# Shaping a nanobody against a cupin domain-containing protein

The chemical problem at this site on a cupin domain-containing protein was to complement two kinds of surface at once. Its strands offered mostly hydrophobic side chains with a few polar ones among them, while a neighboring loop set a leucine among charged groups and backbone atoms able to form hydrogen bonds. A binder had to cover the nonpolar parts without leaving buried polar atoms unpartnered.

Target sequence: MAKAKAKAGSRSKKSASRSAARRKPAARRRATAAAKQRRPHKFVKSHHREEDFKADGLRTYAHYRDLGVKDATHGMAVAHVIRFQGQCDPKLVSKDHLHEADFQMIYVLKGTITTEIKGEGVHTMHAGDCWLQPHSVVHKVLDYSEGCEVLEIVMPANFKTVELEK

Starting nanobody sequence: EVQLVESGGGLVQAGGSLRLSCAASGRTSSIELMGWFRQAPGKERTFVARISVSSGSTYYADSVKGRFTISRDNAKNTVYLQMNSLKPEDTAIYYCAAEGPGTFSPGDIYWGQGTQVTVSS

Predicted complex (target, then binder):
């Protein structure tokens, strides 16, 4: 029978080689470096759709397309595409602030954005450019082009932003 | 950590006025923006108005400009929405919202429970 013979054909290779190696790769990749409880991350995908951009907050100049990463990672990270609308209003965007996030990266997908980072100066970024926003470094946005889009990735997803006061 | 409590909703005839209030409590020092959204039956929630706590800068949805005025009393951590010349299409649940500083991420956004406004023709 082809079924029995096929298994017998690959049989000694399968049995001998696999019993020695099977347990190591999976166990090592997940368990030992983080033996504490972890909820598995979910596979998530996000196809571009215009209806997914939402003006969900009081900052109506920004529409957000959530990429599903916060739910899929149980809050380890958040990722979204931000689309900017209208002219930049400095009263809302050009305030000195800092984030208590461990990681924040911004990648420009479309248009331009200008940021000022304390100690690093003013930088204008175009499509294809990106920067990492250092933890607890004071910064502000000075300008953006109409319809500018950026991918933002932040860890953890529930970081706090602190506005500077005296 | 921030709690928002709305009040002032009710039934009013077209052309009339109402004043909504939203009192904030808890960690109010983390709030940069306060404002209002509304949700009509079967519709998505939409922006109405916002005010910056620090600068007093205001912004309004086009559908309410000239009829609604947002204001604040920082001593009471309270924002108000004065709604004049009300129309039946203003009928909705009005939600207070508060948001912290930031440009890219929305940050923490806090919502009230909502207050019903009904404008009869």

All structures and binding effects here were computed, and only experiments could confirm them. Residues are numbered sequentially along each chain, without an antibody numbering scheme.

In the starting model, the nanobody's third binding loop, CDR3, placed F104 against the target's strands, while binder L33, F37, F47, R50, A97 and E99 gathered around target L58. Each round made one or more replacements in the binder and compared the result with the incumbent, the best design up to that point.

Round 1. R50K with G100L was computed to be strongly unfavorable. Binder R50, in CDR2, had rested on target L58 and hydrogen-bonded to its backbone and to T60, while the backbone of binder G100, in CDR3, had bonded to target R59. The variant gave no reliable pose. Lysine keeps arginine's charge but has fewer hydrogen-bond donors, a possible cause that could not be separated from the added leucine.

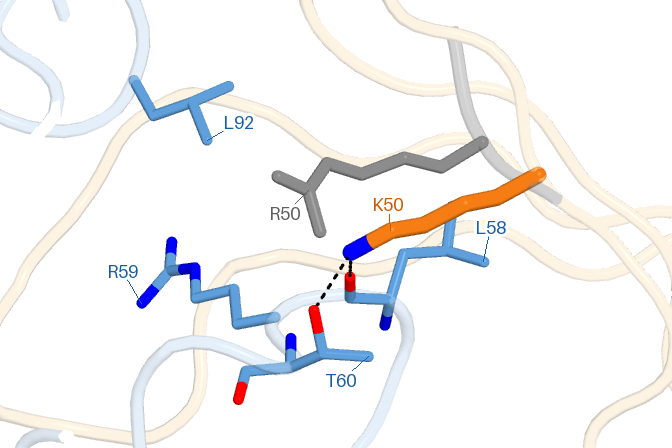
R50K near target L58, R59, T60 and L92, with the old side chain gray, the new one orange and target residues blue. In every panel, a dashed line is a polar contact in that particular model; the text goes by what most predictions agree on, which may be fewer bonds.

Round 2. The CDR3 replacements G102A, S105A and P106L were computed to be neutral together. A102 packed against target R59 where glycine had made a backbone hydrogen bond. A105 kept the backbone bond to target E152 but lost the serine's side-chain bond and its contact with target F159. L106 lay on target Y64 as proline had, and binder T103 lost its bond to target V93. New packing may have offset the lost bonds, and the starting design remained the incumbent.

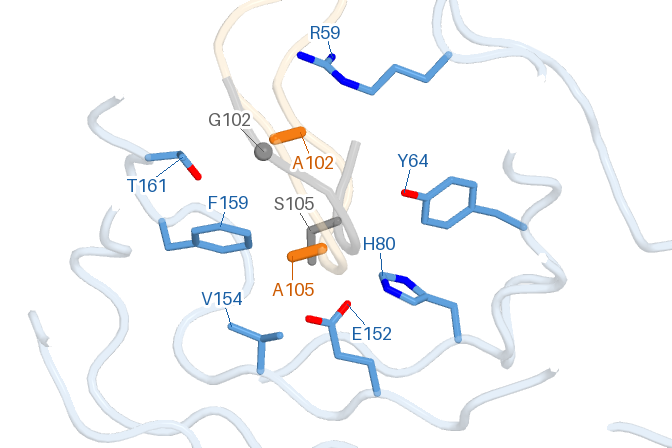
S105A and G102A with target R59, Y64, E152 and F159.

Round 3. Y59F, in CDR2, was computed to make essentially no difference. Both rings packed on target T60, which suggested that the tyrosine hydroxyl contributed little. The replacement was not kept.

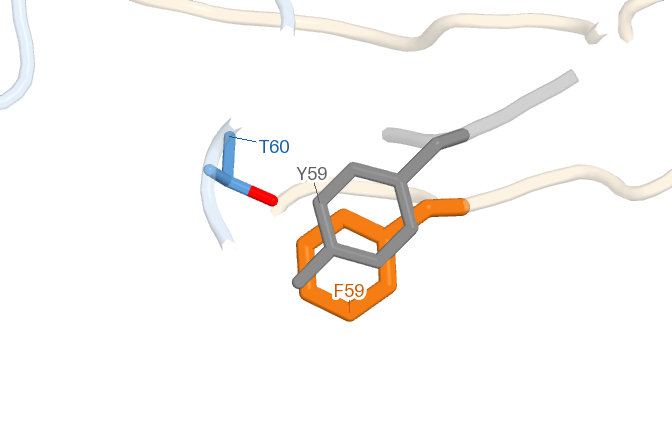
Y59F beside target T60.

Round 4. Pairing E99M with F104T in CDR3 was computed to be unfavorable, and the variant could not be placed with confidence. Binder E99 had formed a salt bridge with target R59 and a hydrogen bond to the L58 backbone. Binder F104 had nestled among target I82, F84, I106, I113, W131, V141 and V150. Methionine cannot form a salt bridge and threonine fills far less space than phenylalanine, so either could have been responsible.

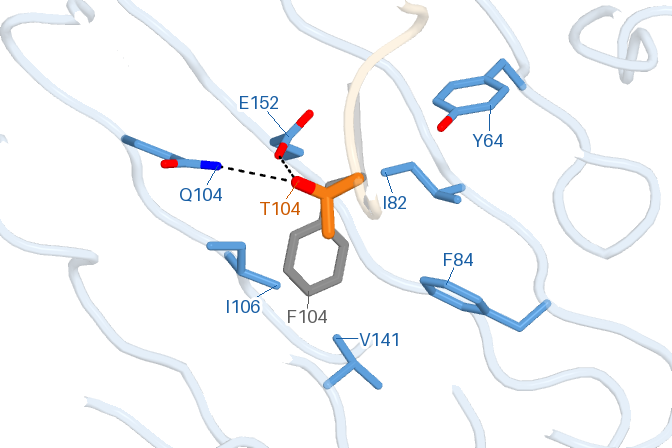
F104T among target Y64, I82, F84, I106 and V141.

Round 5. M34N and R50Y together were computed to be highly unfavorable. Binder M34, in CDR1, had only grazed target L58, whereas R50 had bonded to both L58 and T60. No dependable pose emerged. A rigid, neutral tyrosine probably could not reproduce the arginine's bonds, but asparagine at a normally inward-facing position might also have disturbed the nanobody's core.

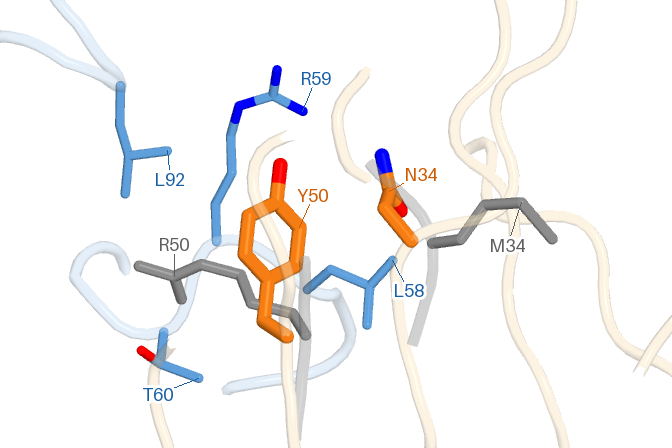
R50Y and M34N, laid onto the earlier design's pose, near target L58, R59, T60 and L92.

Round 6. The combination of F104N and S105M was computed to be unfavorable, leaving the binding mode uncertain. Asparagine offered a small polar amide to the hydrophobic pocket that had held binder F104, and methionine lacked the hydroxyl with which binder S105 had bonded to target E152. Since alanine at 105 had been tolerated in round 2, the missing ring was the likelier cause, though methionine's bulk remained a possibility.

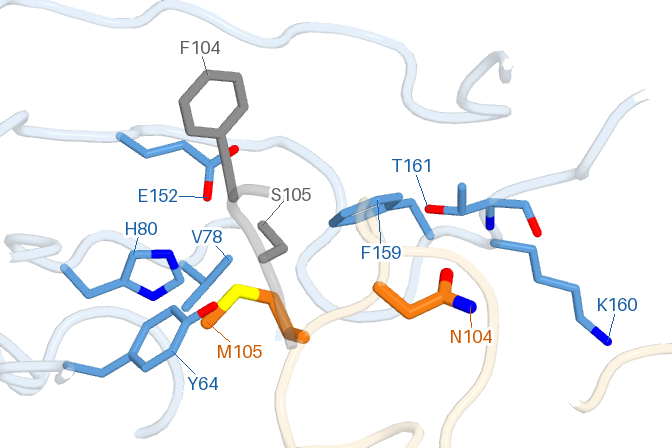
F104N and S105M, laid onto the earlier design's pose, near target Y64, H80, E152 and F159.

Round 7. G35K plus A98G was computed to be very unfavorable. Binder G35, at the end of CDR1, and A98, at the base of CDR3, had each only brushed target L58, and the variant found no convincing pose. Lysine may have crowded that leucine with a long, charged side chain, or glycine may have loosened CDR3.

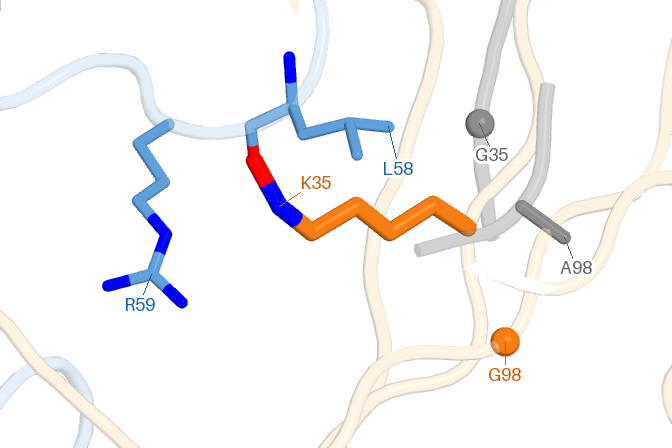
G35K and A98G near target L58 and R59.

Round 8. G35V alone was also computed to be strongly unfavorable, again without a trustworthy pose. Valine is uncharged and ordinarily a good partner for leucine, so size seemed to be the problem. Binder G35 probably mattered for the room it left for target L58 and the surrounding binder side chains, however little contact it made itself.

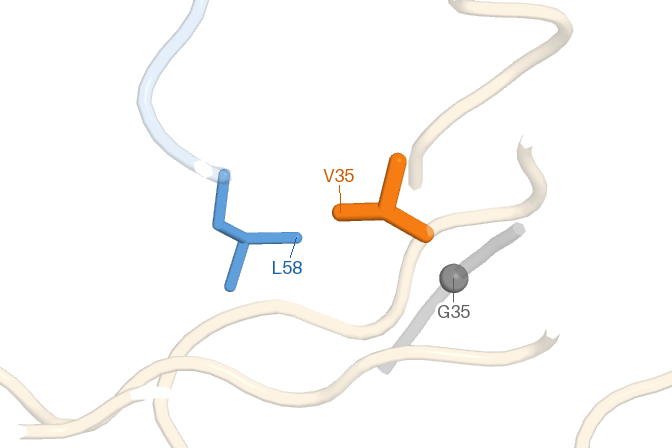
G35V beside target L58.

Round 9. G100R with T103V, both in CDR3, was computed to be favorable and became the incumbent. The pose shifted. R100 hydrogen-bonded to the backbone of target H97, where glycine had bonded to target R59. T103 had bonded to the backbone of target V93 and touched V93 and V141; V103 instead packed on target Y61 and F84 and made a backbone bond to Y64. Binder G102 gained a backbone bond with target L92, while binder R50 lost its bond to the L58 backbone. Two like-charge approaches also disappeared, binder R27 with target K160 and binder E32 with target E163. A methyl in place of a hydroxyl plausibly suited the aromatic neighbors, but neither replacement could be credited alone.

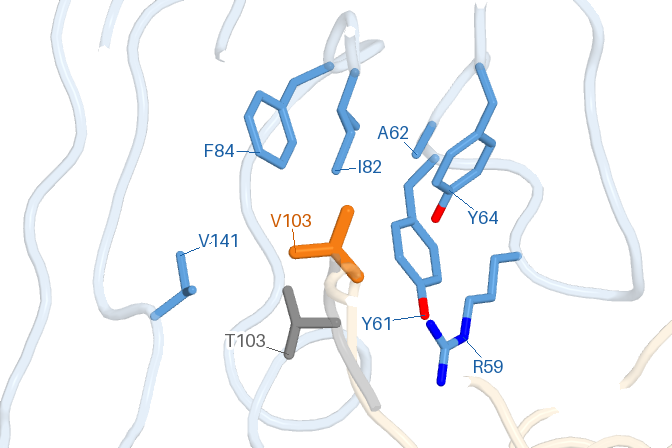
T103V among target R59, Y61, Y64 and F84.

Round 10. Shortening a CDR1 side chain with E32D was computed to be favorable, and it was carried forward. In the incumbent, binder E32 had leaned on target L92, whereas D32 made no lasting contact. Binder L33 gained packing on target Y61 and binder S55 on target K91, although binder R100 came near the like-charged target R59 and binder S105 lost a bond to target H80. Withdrawing an acidic group from a leucine may have let the neighbors settle, but the contacts did not clearly explain the gain.

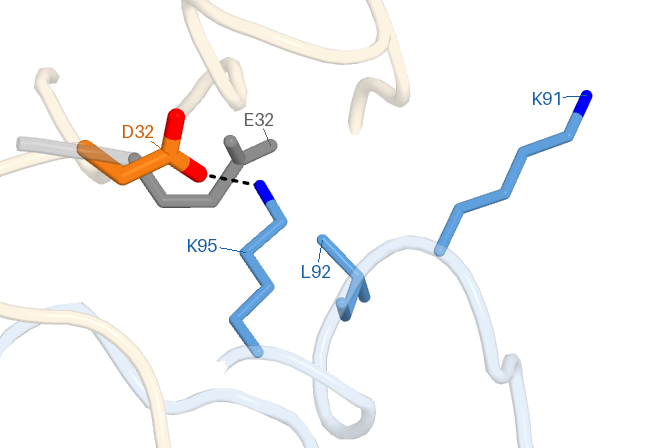
E32D near target K91, L92 and K95.

Round 11. P101S with S105H, in CDR3, was computed to be neutral, so the incumbent stayed. S101 kept proline's backbone bond to target R59 but lost its packing on target K95. H105 kept the backbone bond to target E152 and traded the side-chain bond for one to the backbone of target A157, plus packing on F159. Binder P106 and G107 lost contact with target D56, while binder E99 escaped that residue's like charge. The gains and losses apparently balanced.

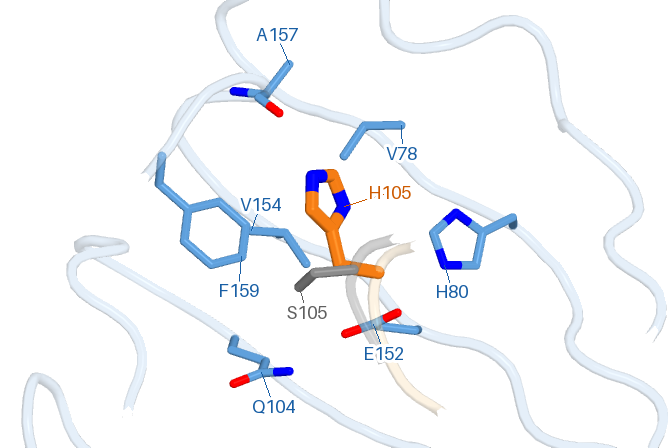
S105H with target H80, E152, A157 and F159.

Round 12. L33Q and F104Q were jointly computed to be severely unfavorable, and no credible pose was found. Binder L33, in CDR1, had packed on target L58, R59 and Y61, and binder F104 on a pocket including target I82, I106, W131 and V141. Two hydrophobic contacts had been handed to amides, which are costly to bury without partners. This fitted the earlier results at 104, though none had changed that position alone.

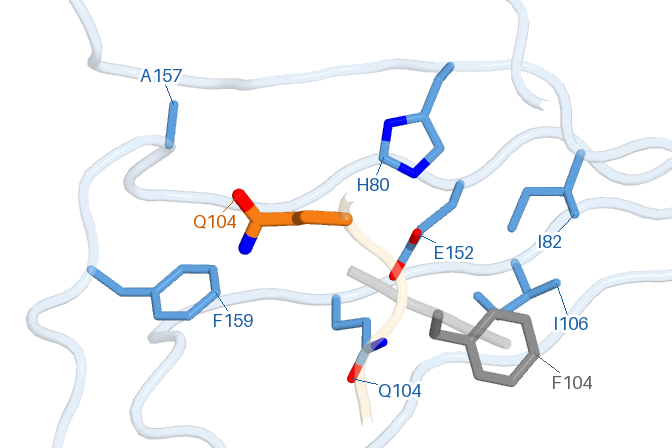
F104Q, laid onto the earlier design's pose, near target H80, I82, I106 and E152.

Round 13. I31V in CDR1, with P101S and G107R in CDR3, was computed to be favorable, and all three entered the incumbent. Position 31 made no persistent contact before or after, and S101 again kept the backbone bond to target R59 while giving up K95. Where G107 had made a backbone bond to target D56, R107 formed a salt bridge with it and packed on target Y64, despite lying near the positive R59. Binder P106 exchanged its packing on D56 and Y64 for a backbone bond to R59, and binder E99 no longer sat near D56. The salt bridge was an appealing explanation, but this round did not isolate it.

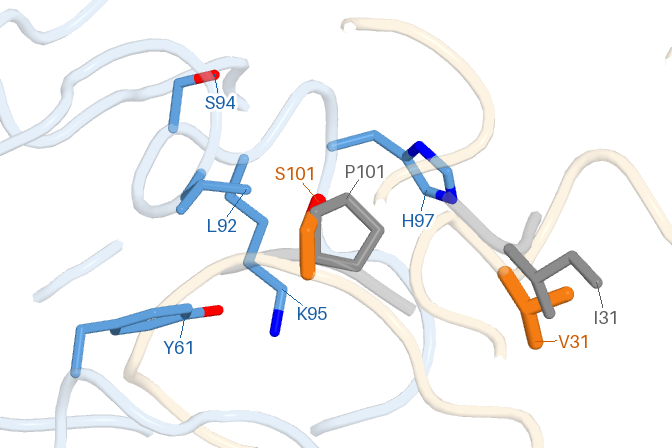
P101S and I31V with target Y61, L92, S94, K95 and H97.

Round 14. R107Y was computed to be unfavorable and was dropped. The tyrosine packed on target R59, Y64 and H80 and hydrogen-bonded to H80 and E152, but the salt bridge with target D56 was gone. This single replacement suggested that the charge pair was worth more than the tyrosine's broader contacts.

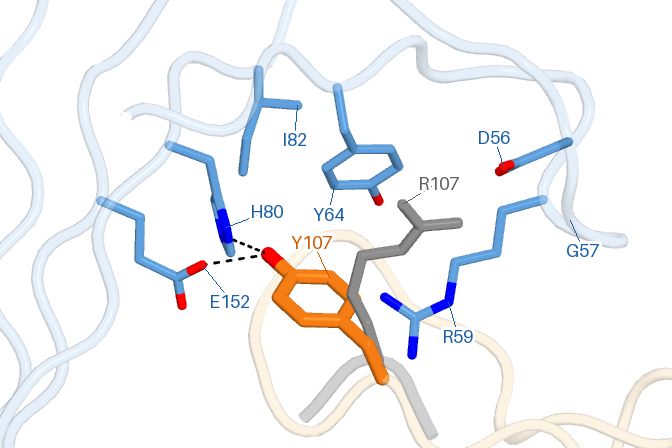
R107Y among target D56, R59, Y64, H80 and E152.

Round 15. Introducing the aromatic residues L33F, R100Y and G102Y was computed to be strongly unfavorable, with no well-defined pose. Binder L33 had fitted against target L58, R59 and Y61, and the backbone of binder R100 had bonded to R59. Binder G102 had made backbone bonds with target R59, Y61 and L92. The rings may have crowded this closely fitted region, though their separate effects were unknown.

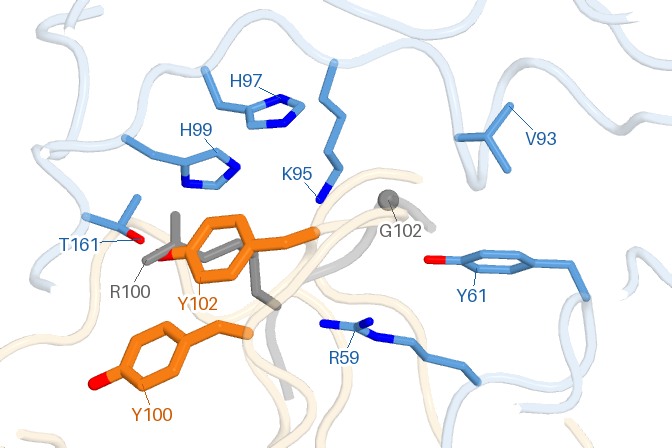
G102Y and R100Y near target R59, Y61, V93, K95 and H97.

Round 16. The charge reversal R50D was computed to be highly unfavorable. Arginine had packed on target L58 and bonded to T60, but the short aspartate scarcely reached either. The pose moved: binder D32 gained a salt bridge with target R59 and binder F104 gained contacts with target F84 and Q104, while binder R100 and G102 lost their backbone bonds to R59 and binder S55 left target K91. As lysine and tyrosine had also accompanied large losses, arginine's combination of reach and hydrogen bonding appeared important.

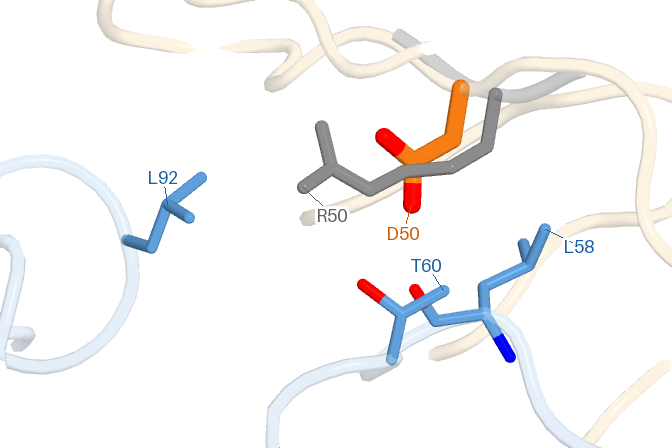
R50D near target L58, T60 and L92.

Round 17. G35Y, S55T and I109L together were computed to be very unfavorable, and the pose could not be established. Binder S55, in CDR2, had packed on target K91, and binder I109, in CDR3, had only skimmed target D56 and G57. Those two replacements were conservative. Tyrosine at 35, beside target L58, was the main suspect, since even valine there had caused a large predicted loss.

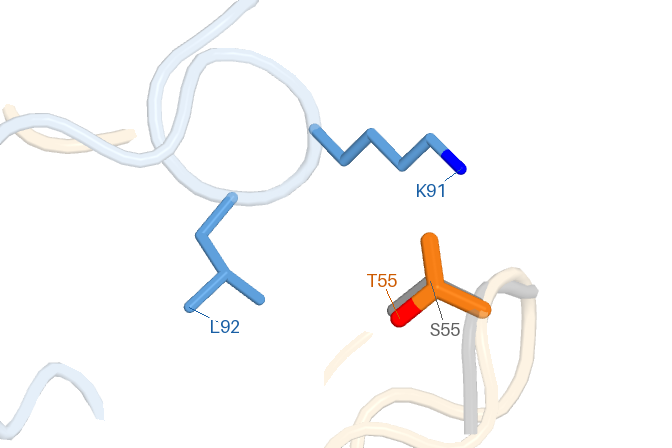
S55T, laid onto the earlier design's pose, near target K91 and L92.

The best design was the incumbent from round 13, carrying I31V, E32D, G100R, P101S, T103V and G107R. It was computed to be far more favorable than the start, and its interface was predicted with confidence.

Final nanobody sequence: EVQLVESGGGLVQAGGSLRLSCAASGRTSSVDLMGWFRQAPGKERTFVARISVSSGSTYYADSVKGRFTISRDNAKNTVYLQMNSLKPEDTAIYYCAAERSGVFSPRDIYWGQGTQVTVSS

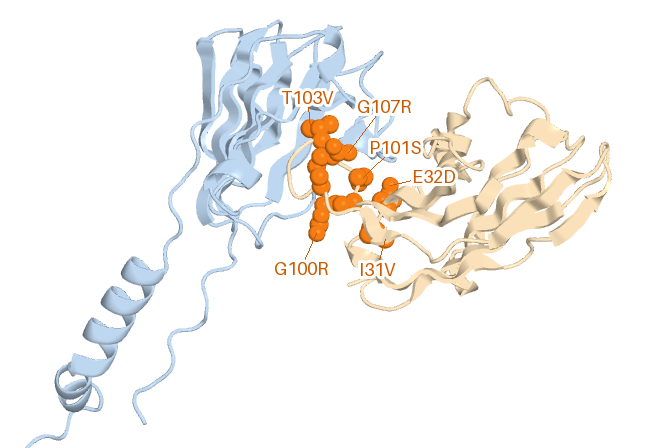
The whole final complex, with the target pale blue, the binder pale orange and side chains that differ from the start as orange spheres.

For this target, the predictions favored a binder that enclosed target L58 with the nonpolar L33, F37 and A97, left room with glycine at 35, and kept arginine at 50 to reach target L58 and T60. Either tyrosine or phenylalanine served at binder 59. In CDR3 they favored phenylalanine at 104 against target I82, I106, W131 and V141, and valine at 103, introduced together with R100, against target Y61, F84 and V93. Binder E99 paired with target R59 and binder R107 with target D56, while the CDR3 backbone between them hydrogen-bonded extensively to R59. Binder 105 held target E152 through its backbone and tolerated serine, alanine or histidine, and binder 32 did better as aspartate than as glutamate.

The predictions argued most directly against a side chain at binder 35, an acid at 50 and trading the charge at 107 for a ring. On the weaker evidence of combined replacements, they also disfavored polar residues at 33 and 104, losing the acid at 99, and adding aromatic bulk at 33, 100 and 102.